Target, alpha-ribazole phosphatase from Hymenobacter: MDLYLIRHTRVATPAGICYGRADVPVAATYPEDEAAVRARLTDVLAANPAIYSSPLTRCRRLAEALAPGPIRFDDRLREYDFGHWELQPWDKLPAAELDPWMADYVAVPAPGGESFQDLHTRATTFLTELLTQPDTPEVAVLFSHSALIRALLCHCLGLPLANAFRLDIDYGSISKVRHRHGRFNVVYTNG

Starting nanobody, numbered sequentially along its chain: QVQLQESGGGSVQAGGSLRLSCVASGSRVRYAIMDWYRQAPGKQRELVAGITPQGVTIYGDFVKGRFTISRDNAKNTVYLQMDSLKPEDTAVYYCAAKRPFGDSADAKYWGHGTQVTVSS

In silico complex, binder last:
Amino acid sequence: MDLYLIRHTRVATPAGICYGRADVPVAATYPEDEAAVRARLTDVLAANPAIYSSPLTRCRRLAEALAPGPIRFDDRLREYDFGHWELQPWDKLPAAELDPWMADYVAVPAPGGESFQDLHTRATTFLTELLTQPDTPEVAVLFSHSALIRALLCHCLGLPLANAFRLDIDYGSISKVRHRHGRFNVVYTNG
Amino acid sequence: QVQLQESGGGSVQAGGSLRLSCVASGSRVRYAIMDWYRQAPGKQRELVAGITPQGVTIYGDFVKGRFTISRDNAKNTVYLQMDSLKPEDTAVYYCAAKRPFGDSADAKYWGHGTQVTVSS
């Protein structure tokens, strides 16, 4: 299977605001951002791939605009749940909560939210189901988010989750993974 | 609003030293990935040095041990010590910040830049 990981386009949320699971709107630049992603996916979309998406608006709008066929929405493709930090300014979050989380956000959950390990578990459960389903597609496209895509790439590379942010994954970026005979190759990231 | 202000640029003879400072507001350097970039006229902006919240440092290959990135969390400030300067180091130097996690973390904030000029 050739798997393409698409990060959604820019969002309208003010700079410095924490969001993950919150359903924030796309930026005013969305038409230009969509066109740029479409131009880079033209050959992939022409192959009539299986399409999967996070249900959050910033992914759903892009998937609906680009998909040549039906879209399978899956809650497991959502971004990290920051819990009580959602829609709060990052610079005003209490140090008493931030310090333990920054020391080990792989294991320590955001207050009322999830840990990065929790996100990795739901992401890899989705990936396993995708790869083992009847009539496994030859080409799939996933519309998802920064942390979710990084977690999948860490899984494919055997990279510890603590190192996930060594991977650059920009707005509207494309990463390609190939899975054959139980092995992953990361063909490119942040294309 | 995140704001980054560079200082410490100027003119120096080849072999000289400069120390750049970047003072942040609206963002805590303790919780950010902090980078120094440079851009010479007609060239692309390139990474000079970076430091993570955990204190892990990286350097561009051209640095070859001549520069040192550091930070002072109490002053909310990141430094670039530049030693053994060469004419090729002449550029505008930019401070940049981003958070290491989540969708809201990928916005990179840029300072205004400070000019470094190295004379032969």
């Amino acid at each position: 299977m050739d798997l393409y990981l698409i990060r959604h386009t820019r969002v309208a949320t003010p700079a410095g605001i924490c969001y993950g699971r919150a359903d924030v709107p796309v930026a005013a630049t969305y038409p230009e951002d969509e066109a740029a992603v479409r131009a880079r996916l033209t050959d992939v979309l022409a192959a009539n791939p299986a399409i999967y998406s996070s249900p959050l608006t910033r992914c759903r709008r892009l998937a609906e605009a680009l998909a040549p066929g039906p879209i399978r929405f899956d809650d497991r493709l959502r971004e990290y749940d920051f819990g009580h930090w959602e829609l709060q300014p990052w610079d005003k979050l209490p140090a008493a909560e931030l310090d333990p989380w920054m020391a080990d956000y792989v294991a320590v959950p955001a207050p009322g939210g999830e840990s990065f390990q929790d996100l990795h578990t739901r992401a890899t459960t989705f990936l396993t189901e995708l790869l083992t389903q009847p009539d496994t597609p030859e080409v799939a496209v996933l519309f998802s988010h920064s942390a979710l895509i990084r977690a999948l790439l860490c899984h494919c590379l055997g990279l510890p989750l603590a190192n996930a942010f060594r991977l650059d994954i920009d707005y509207g970026s494309i990463s390609k993974v190939r899975h054959r005979h139980g092995r992953f190759n990361v063909v490119y990231t942040n294309g | 609003q995140v704001q980054l202000q560079e200082s410490g640029g100027g003119s120096v003879q080849a072999g000289g030293s400069l120390r750049l400072s970047c003072v942040a507001s609206g963002s805590r350097v303790r919780y950010a990935i902090m980078d120094w970039y440079r851009q010479a006229p007609g060239k692309q902006r390139e990474l000079v040095a970076g430091i993570t919240p955990q204190g892990v440092t990286i350097y561009g290959d051209f640095v070859k041990g001549r520069f040192t990135i550091s930070r002072d969390n109490a002053k909310n400030t990141v430094y670039l010590q530049m030693d053994s300067l060469k004419p090729e180091d002449t550029a505008v130097y930019y401070c940049a910040a981003k958070r290491p996690f989540g969708d809201s973390a990928d916005a990179k904030y840029w300072g205004h830049g400070t000019q470094v000029t190295v004379s032969s």

Every structure and binding effect described here was predicted by computation, not measured.

## Mutant 1

Variant p.Gly26Thr/p.Arg99Glu/p.Phe101Leu gave a loss in predicted affinity against its parent, the starting design, and could not be placed reliably. The parent's CDR3 Phe101 sat in a largely aromatic target pocket including Tyr80, Phe82, Trp101, Tyr105 and Phe165, which leucine probably filled less well. Binder Arg99 had leaned on target Trp90, a ring less suited to glutamate; Gly26 had only grazed the target.

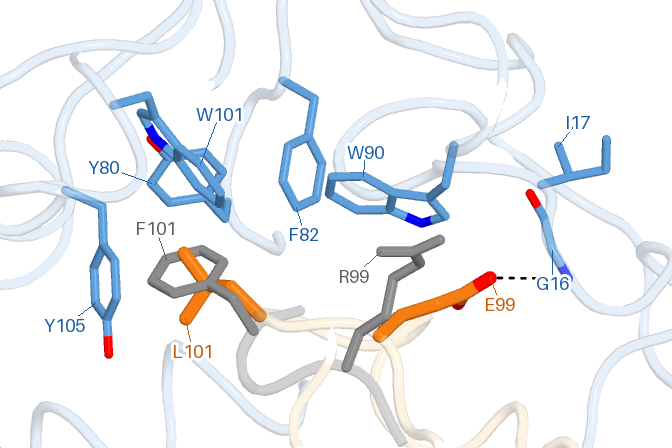
The p.Phe101Leu and p.Arg99Glu sites near target Phe82, Trp90 and Trp101, with old side chains gray, new ones orange and target residues blue. The close-ups each come from a single predicted structure, whose polar contacts are dashed; a bond that most other predictions lack is treated as absent in the text.

## Mutant 2

In the model, p.Arg99Leu/p.Lys108Arg left the binder about as sticky as the parent, which was kept. CDR3 Leu99 gave up target Trp90, while the previously idle position 108 gained a salt bridge to target Asp168. The pose shifted and binder Arg28 lost its backbone hydrogen bonds to the target, so gains and losses may have cancelled.

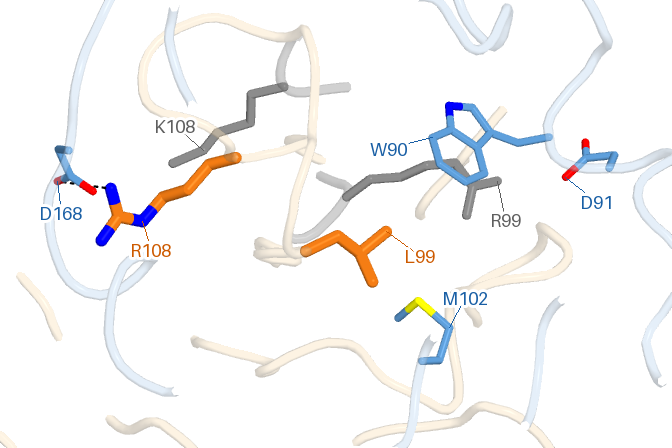
The p.Arg99Leu and p.Lys108Arg sites with target Trp90, Met102 and Asp168.

## Mutant 3

With p.Pro100Trp/p.Ser104Ile in place, the binder was expected to bind worse. In CDR3, Trp100 reached target Met102, but Ile104 moved to target Arg150 and Phe165, without serine's hydrogen bonds to Ile17 and Trp90. The salt bridge from binder Lys98 to target Asp168 also went. Added bulk apparently did not repay the lost polar contacts.

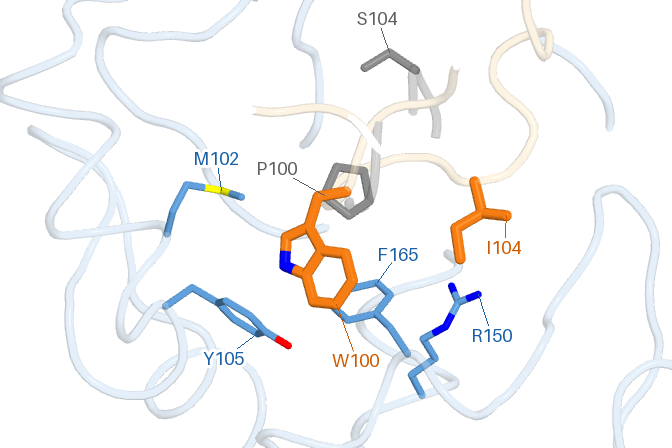
The p.Ser104Ile and p.Pro100Trp sites with target Met102, Arg150 and Phe165, the old binder overlaid on the new pose.

## Mutant 4

The binder was modified by p.Tyr31Thr/p.Phe101Arg, and its predicted affinity fell sharply, with no dependable pose. CDR1 Tyr31 had covered target Leu98 and Met102 and hydrogen-bonded to Asp99, a long reach for threonine. Arginine at 101 would have brought a charge into the hydrophobic pocket, probably at considerable cost.

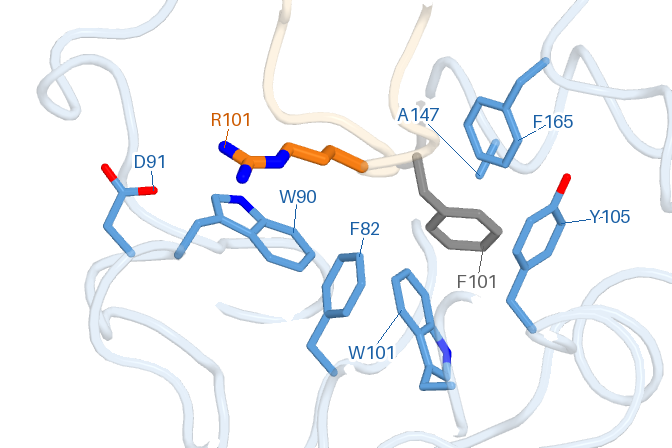
The p.Phe101Arg site with target Phe82, Trp101, Tyr105 and Phe165.

## Mutant 5

When p.Tyr31Lys/p.Pro100Ile was introduced, the computed verdict was severe impairment. No trustworthy complex emerged to explain it. Lysine removed the ring that had rested on target Leu98 and Met102, and losing Pro100, though it had only brushed the target, may have loosened CDR3.

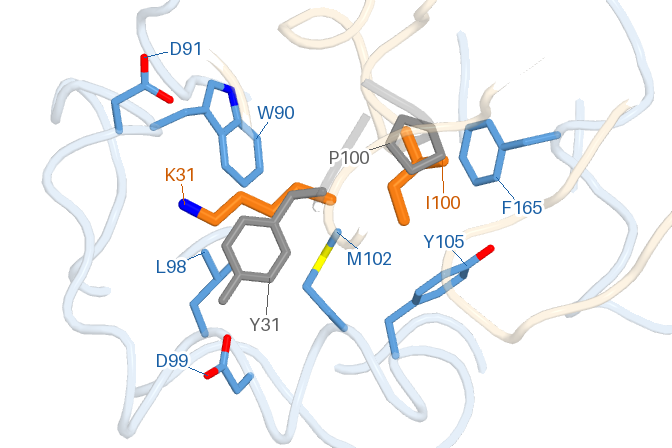
The p.Tyr31Lys and p.Pro100Ile sites with target Leu98, Asp99, Met102 and Phe165.

## Mutant 6

Following p.Tyr31Phe/p.Gly102Arg/p.Asp103Glu, the complex showed improved predicted binding, and this mutant became the parent. Phe31 lost the hydrogen bond to target Asp99 but lay against that residue, Met102 and Ala103. In CDR3, Arg102 settled on target Trp90, which glycine had not reached. Glu103 kept the salt bridge to target Arg7 but left aspartate's wider polar network, along with an unfavorable approach to target Glu79. The pose shifted, pairing binder Asp35 with target Arg166. No single replacement could be credited.

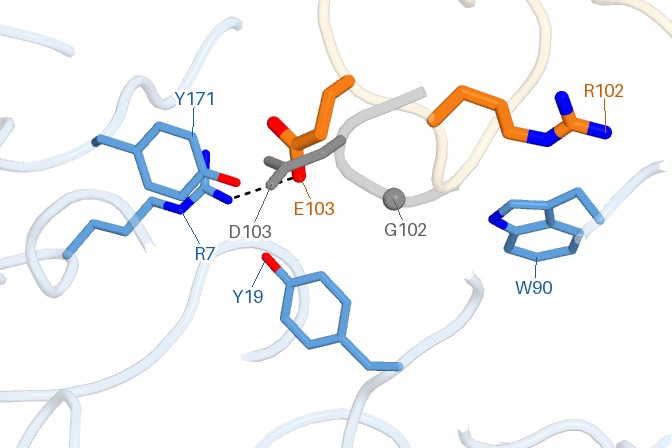
The p.Asp103Glu and p.Gly102Arg sites with target Arg7, Trp90 and Tyr171, the old binder overlaid on the new pose.

## Mutant 7

Variant p.Arg28Lys/p.Pro53Trp/p.Val56Ile brought a loss in predicted affinity. CDR1 Lys28 preserved arginine's contacts with target Leu93 and Leu98. In CDR2, Trp53 hydrogen-bonded to the backbone of target Ala103 but lost Tyr105, and Ile56 and Thr52 slipped away from target Ala162. The larger side chains may have held this loop off the surface.

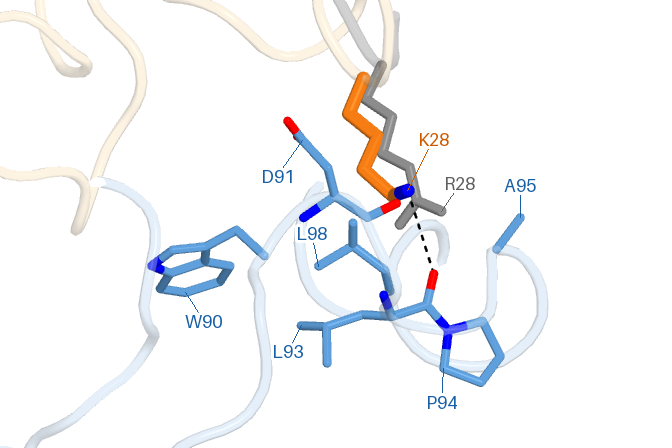
The p.Arg28Lys site with target Leu93 and Leu98.

## Mutant 8

In the model, p.Gln54Ile/p.Phe101Tyr rendered the binder far less sticky, with no credible pose. CDR2 Gln54 had touched target Asp104, Tyr105 and Ala162, a partly polar patch that might disfavor isoleucine. At 101, the pocket may have lacked room or a partner for tyrosine's hydroxyl.

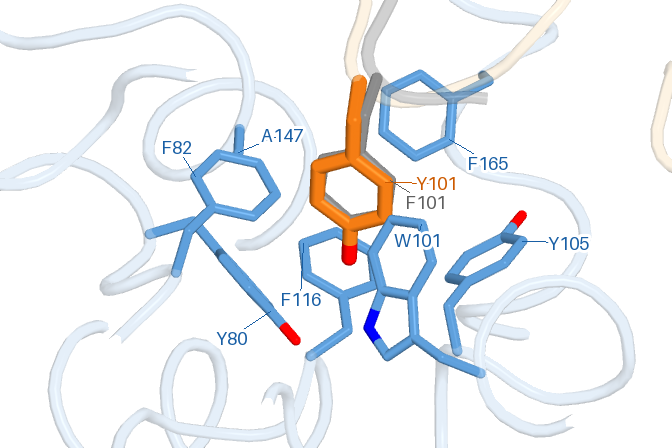
The p.Phe101Tyr site with target Tyr80, Phe82, Trp101 and Phe116.

## Mutant 9

With p.Ile33Leu/p.Val56Thr/p.Arg102Gly in place, the binder was expected to bind worse. CDR1 Leu33 met target Phe165 and Arg166 more firmly than isoleucine had. However, Thr56 loosened from target Ala162, and both Gly102 and the neighboring Phe101 lost target Trp90. Those hydrophobic losses plausibly outweighed the gain.

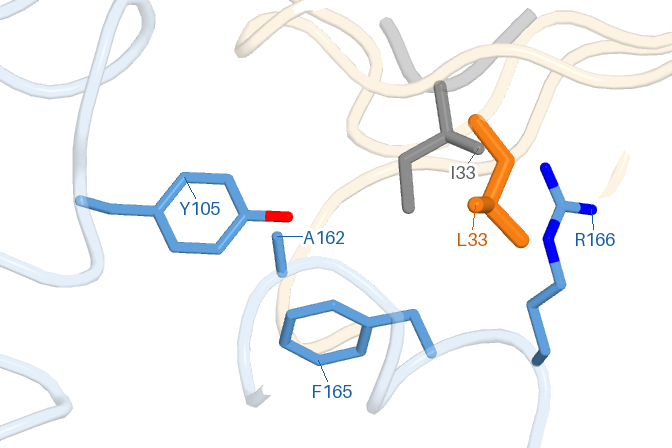
The p.Ile33Leu site with target Phe165 and Arg166.

## Mutant 10

The binder was modified by p.Arg30Gly/p.Pro53Ala, and its predicted affinity rose, making this the new parent. Both positions lost contacts: CDR1 Gly30 gave up a salt bridge to target Asp99, and CDR2 Ala53 only skimmed target Ala103 and Tyr105. Their neighbors gained, with binder Val29 reaching target Trp90, Ala32 reaching Phe165 and Thr52 reaching Asn163. Smaller residues may have let the loops seat more closely.

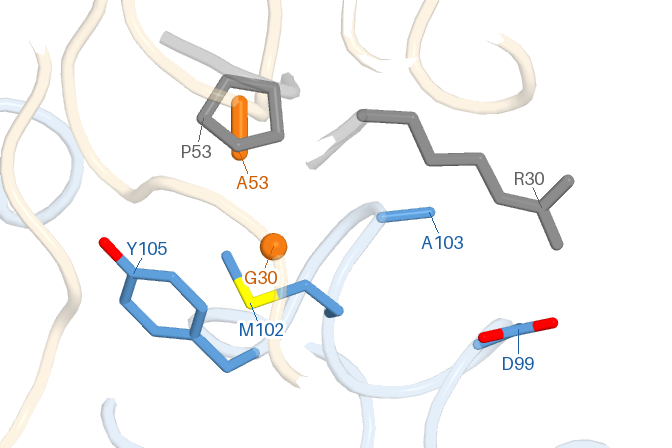
The p.Pro53Ala and p.Arg30Gly sites with target Asp99, Ala103 and Tyr105.

## Mutant 11

When p.Ala53Val/p.Pro100Leu was introduced, the computed verdict was impairment. Val53 pressed against target Met102 and Tyr105, and Leu100 added target Trp101 to proline's contacts. Yet binder Ala32 lost target Tyr105 and Phe165, and Thr52 lost Ala162, suggesting that the extra bulk displaced useful neighbors.

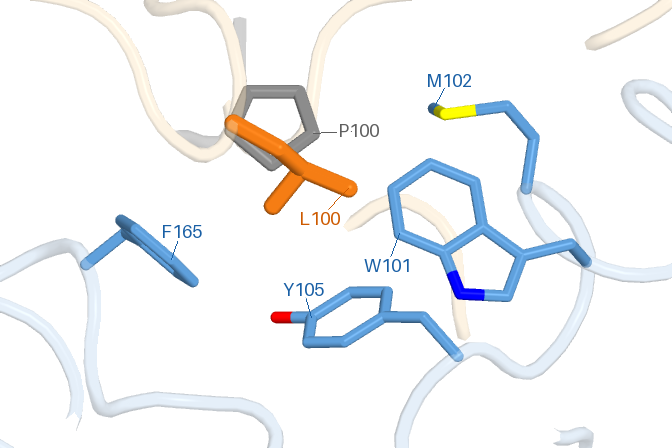
The p.Pro100Leu site with target Trp101, Met102, Tyr105 and Phe165.

## Mutant 12

Following p.Arg28Thr/p.Ile33Arg, predicted binding was heavily impaired and the pose became uncertain. Arg28 had lain along target Asp91 and hydrogen-bonded to the Leu93 backbone, probably beyond threonine's reach. Ile33 had rested on target Phe165 and Arg166, where another arginine risked charge repulsion.

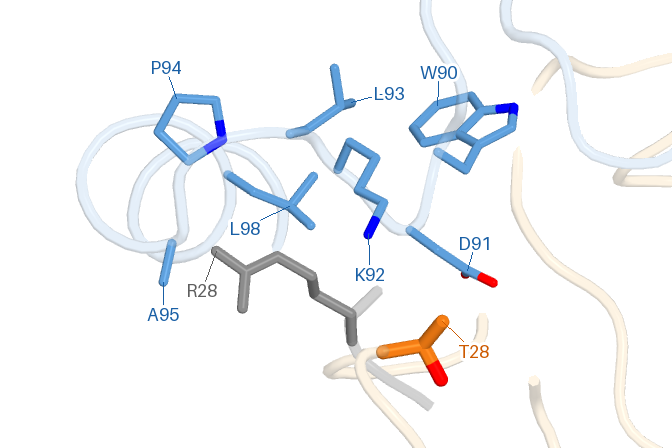
The p.Arg28Thr site with target Asp91 and Leu93.

## Mutant 13

Variant p.Val29Phe/p.Ala53Val gave approximate parity in predicted affinity, and the parent stayed. CDR1 Phe29 added target Leu98 and Trp101 to valine's contacts with Trp90 and Met102, while Val53 met target Met102 and Ala103. Binder Arg28 lost its contact with target Asp91. The extra hydrophobic surface seemed tolerated, without net benefit.

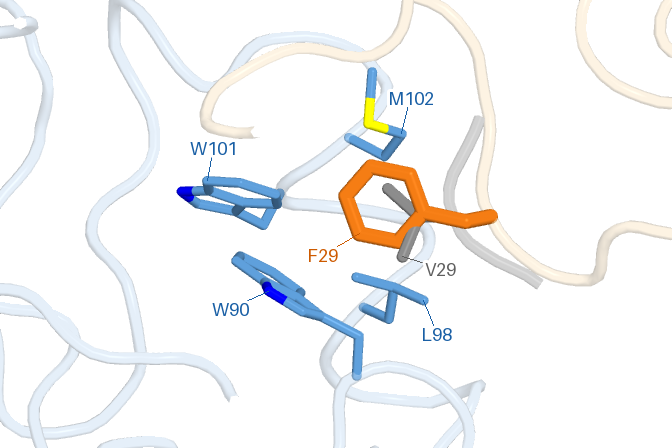
The p.Val29Phe site with target Trp90, Leu98, Trp101 and Met102.

## Mutant 14

In the model, p.Gly50Asp/p.Glu103Asp made the binder less sticky. CDR2 Asp50 formed a salt bridge with target Arg166, but binder Asp35 lost its own, so the charge merely changed partners. The shorter Asp103 hydrogen-bonded to target Tyr19 and lost the Arg7 salt bridge. Aspartate had reached Arg7 in the starting pose, so the preferred length probably depended on the pose.

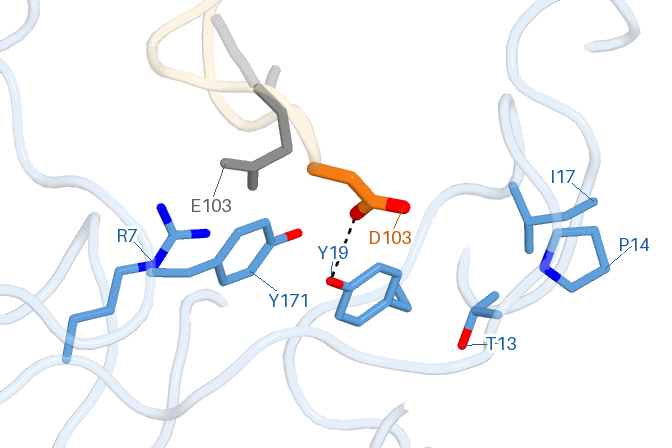
The p.Glu103Asp site with target Arg7, Tyr19 and Tyr171.

## Mutant 15

With p.Gly30Ile/p.Ile33Thr in place, the binder was expected to bind much worse. Ile30 gained target Met102, but the smaller, polar Thr33 kept only target Arg166 and lost Phe165. Binder Arg28 and Val29 also let go of target Asp91 and Trp90, suggesting a poorer fit along CDR1, and Glu103 lost its hydrogen bond to target Tyr171.

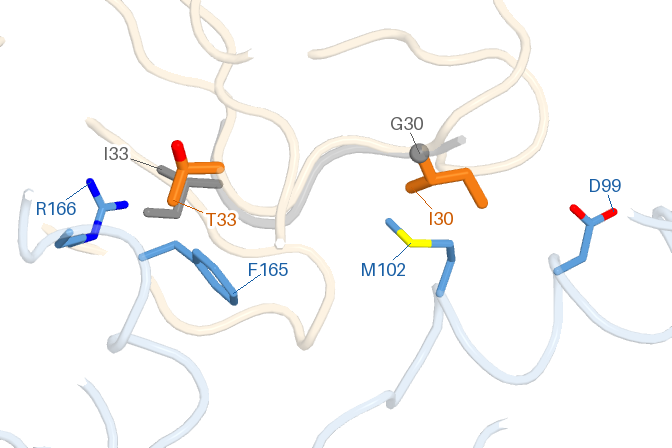
The p.Ile33Thr and p.Gly30Ile sites with target Met102, Phe165 and Arg166.

## Mutant 16

The binder was modified by p.Gly30Pro/p.Phe31Tyr/p.Phe101Trp, and its predicted affinity fell. Trp101 stayed in the pocket and additionally reached target Phe116, while Tyr31 touched target Asp99, Met102 and Ala103. Pro30 made no lasting contact, and binder Val29 and Ala32 lost target Trp90 and Tyr105. Either the rigid proline or the larger ring could have unseated CDR1.

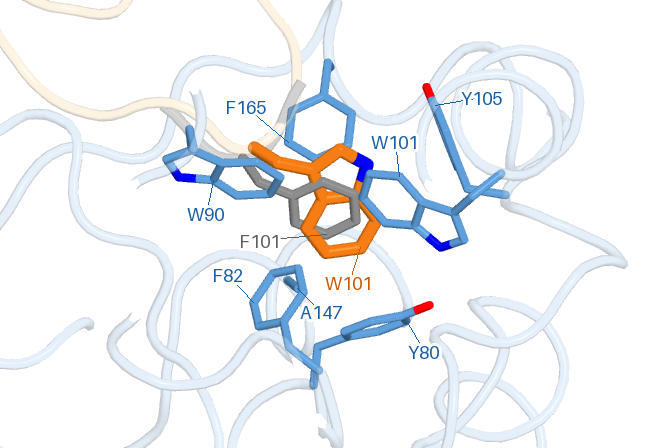
The p.Phe101Trp site with target Tyr80, Phe82, Trp101 and Phe165.

## Mutant 17

When p.Gly30Asn/p.Phe101Gln was introduced, the computed verdict was severe impairment, without a convincing pose. Gly30 had only brushed target Met102. The likelier cause was exchanging the ring at 101 for a polar amide, poorly matched to the aromatic pocket.

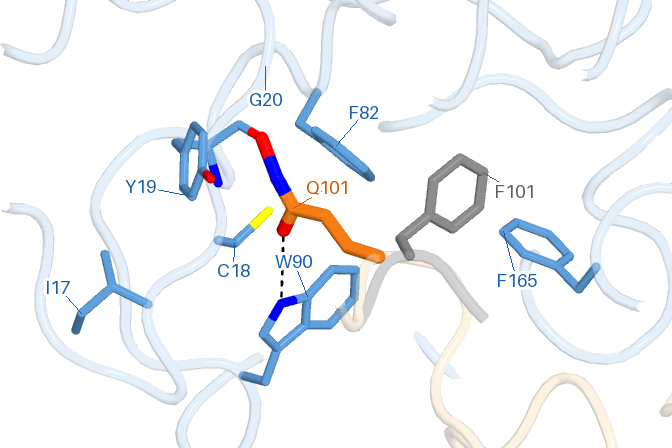
The p.Phe101Gln site with target Tyr19, Phe82, Trp90 and Phe165.

## Mutant 18

Following p.Ile33Leu/p.Thr52Ala, the complex showed improved predicted binding, and both replacements were kept. Leu33 met target Phe165 and Arg166, as isoleucine had, while CDR2 Ala52 retained target Ala162 and lost Asn163. These contacts did not explain the gain. Leucine had also appeared in the weaker mutant 9, so its own contribution remained unresolved.

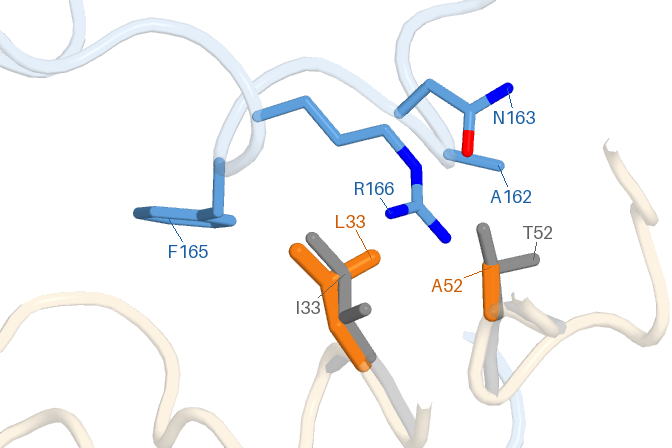
The p.Ile33Leu and p.Thr52Ala sites with target Ala162, Asn163, Phe165 and Arg166.

## The final design

Mutant 18 was the best overall, with a confidently modelled interface and far better predicted binding than the start. It carried p.Arg30Gly/p.Tyr31Phe/p.Ile33Leu/p.Thr52Ala/p.Pro53Ala/p.Gly102Arg/p.Asp103Glu.

Final sequence: QVQLQESGGGSVQAGGSLRLSCVASGSRVGFALMDWYRQAPGKQRELVAGIAAQGVTIYGDFVKGRFTISRDNAKNTVYLQMDSLKPEDTAVYYCAAKRPFRESADAKYWGHGTQVTVSS

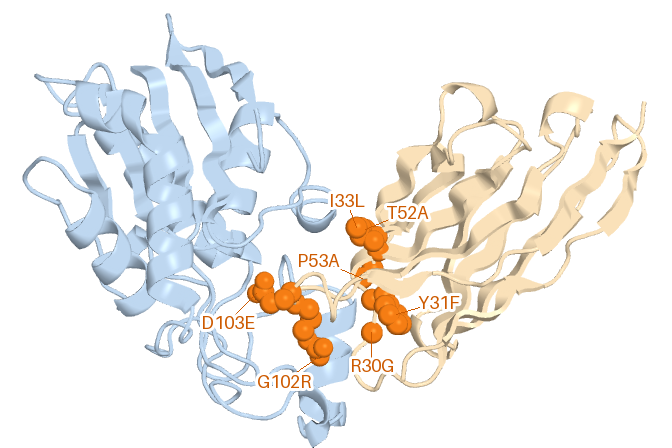
The whole final complex, target pale blue and binder pale orange, with side chains that differ from the start as orange spheres.

## What the target wants

The predictions favored phenylalanine at binder position 101, in the target pocket lined by Tyr80, Phe82, Trp90, Trp101, Tyr105, Ala147 and Phe165. Every mutant that replaced it fared worse, although each carried other replacements too. Around it, they favored binder Pro100 against target Met102 and Tyr105, Arg102 on target Trp90, a hydrophobic residue at 29, and leucine or isoleucine at 33 against target Phe165.

The favored polar pairings were binder Glu103 with target Arg7, Asp35 with Arg166, Lys98 with Asp168, and a long basic residue at 28 reaching the Leu93 backbone. Small residues at binder positions 30, 52 and 53 appeared to help the loops seat, with Val56 against target Ala162.

The predictions argued against polar or charged residues at binder positions 33 and 101, losing the ring at 31, and bulk at 100. Added contacts often brought no predicted gain when neighboring residues lost theirs.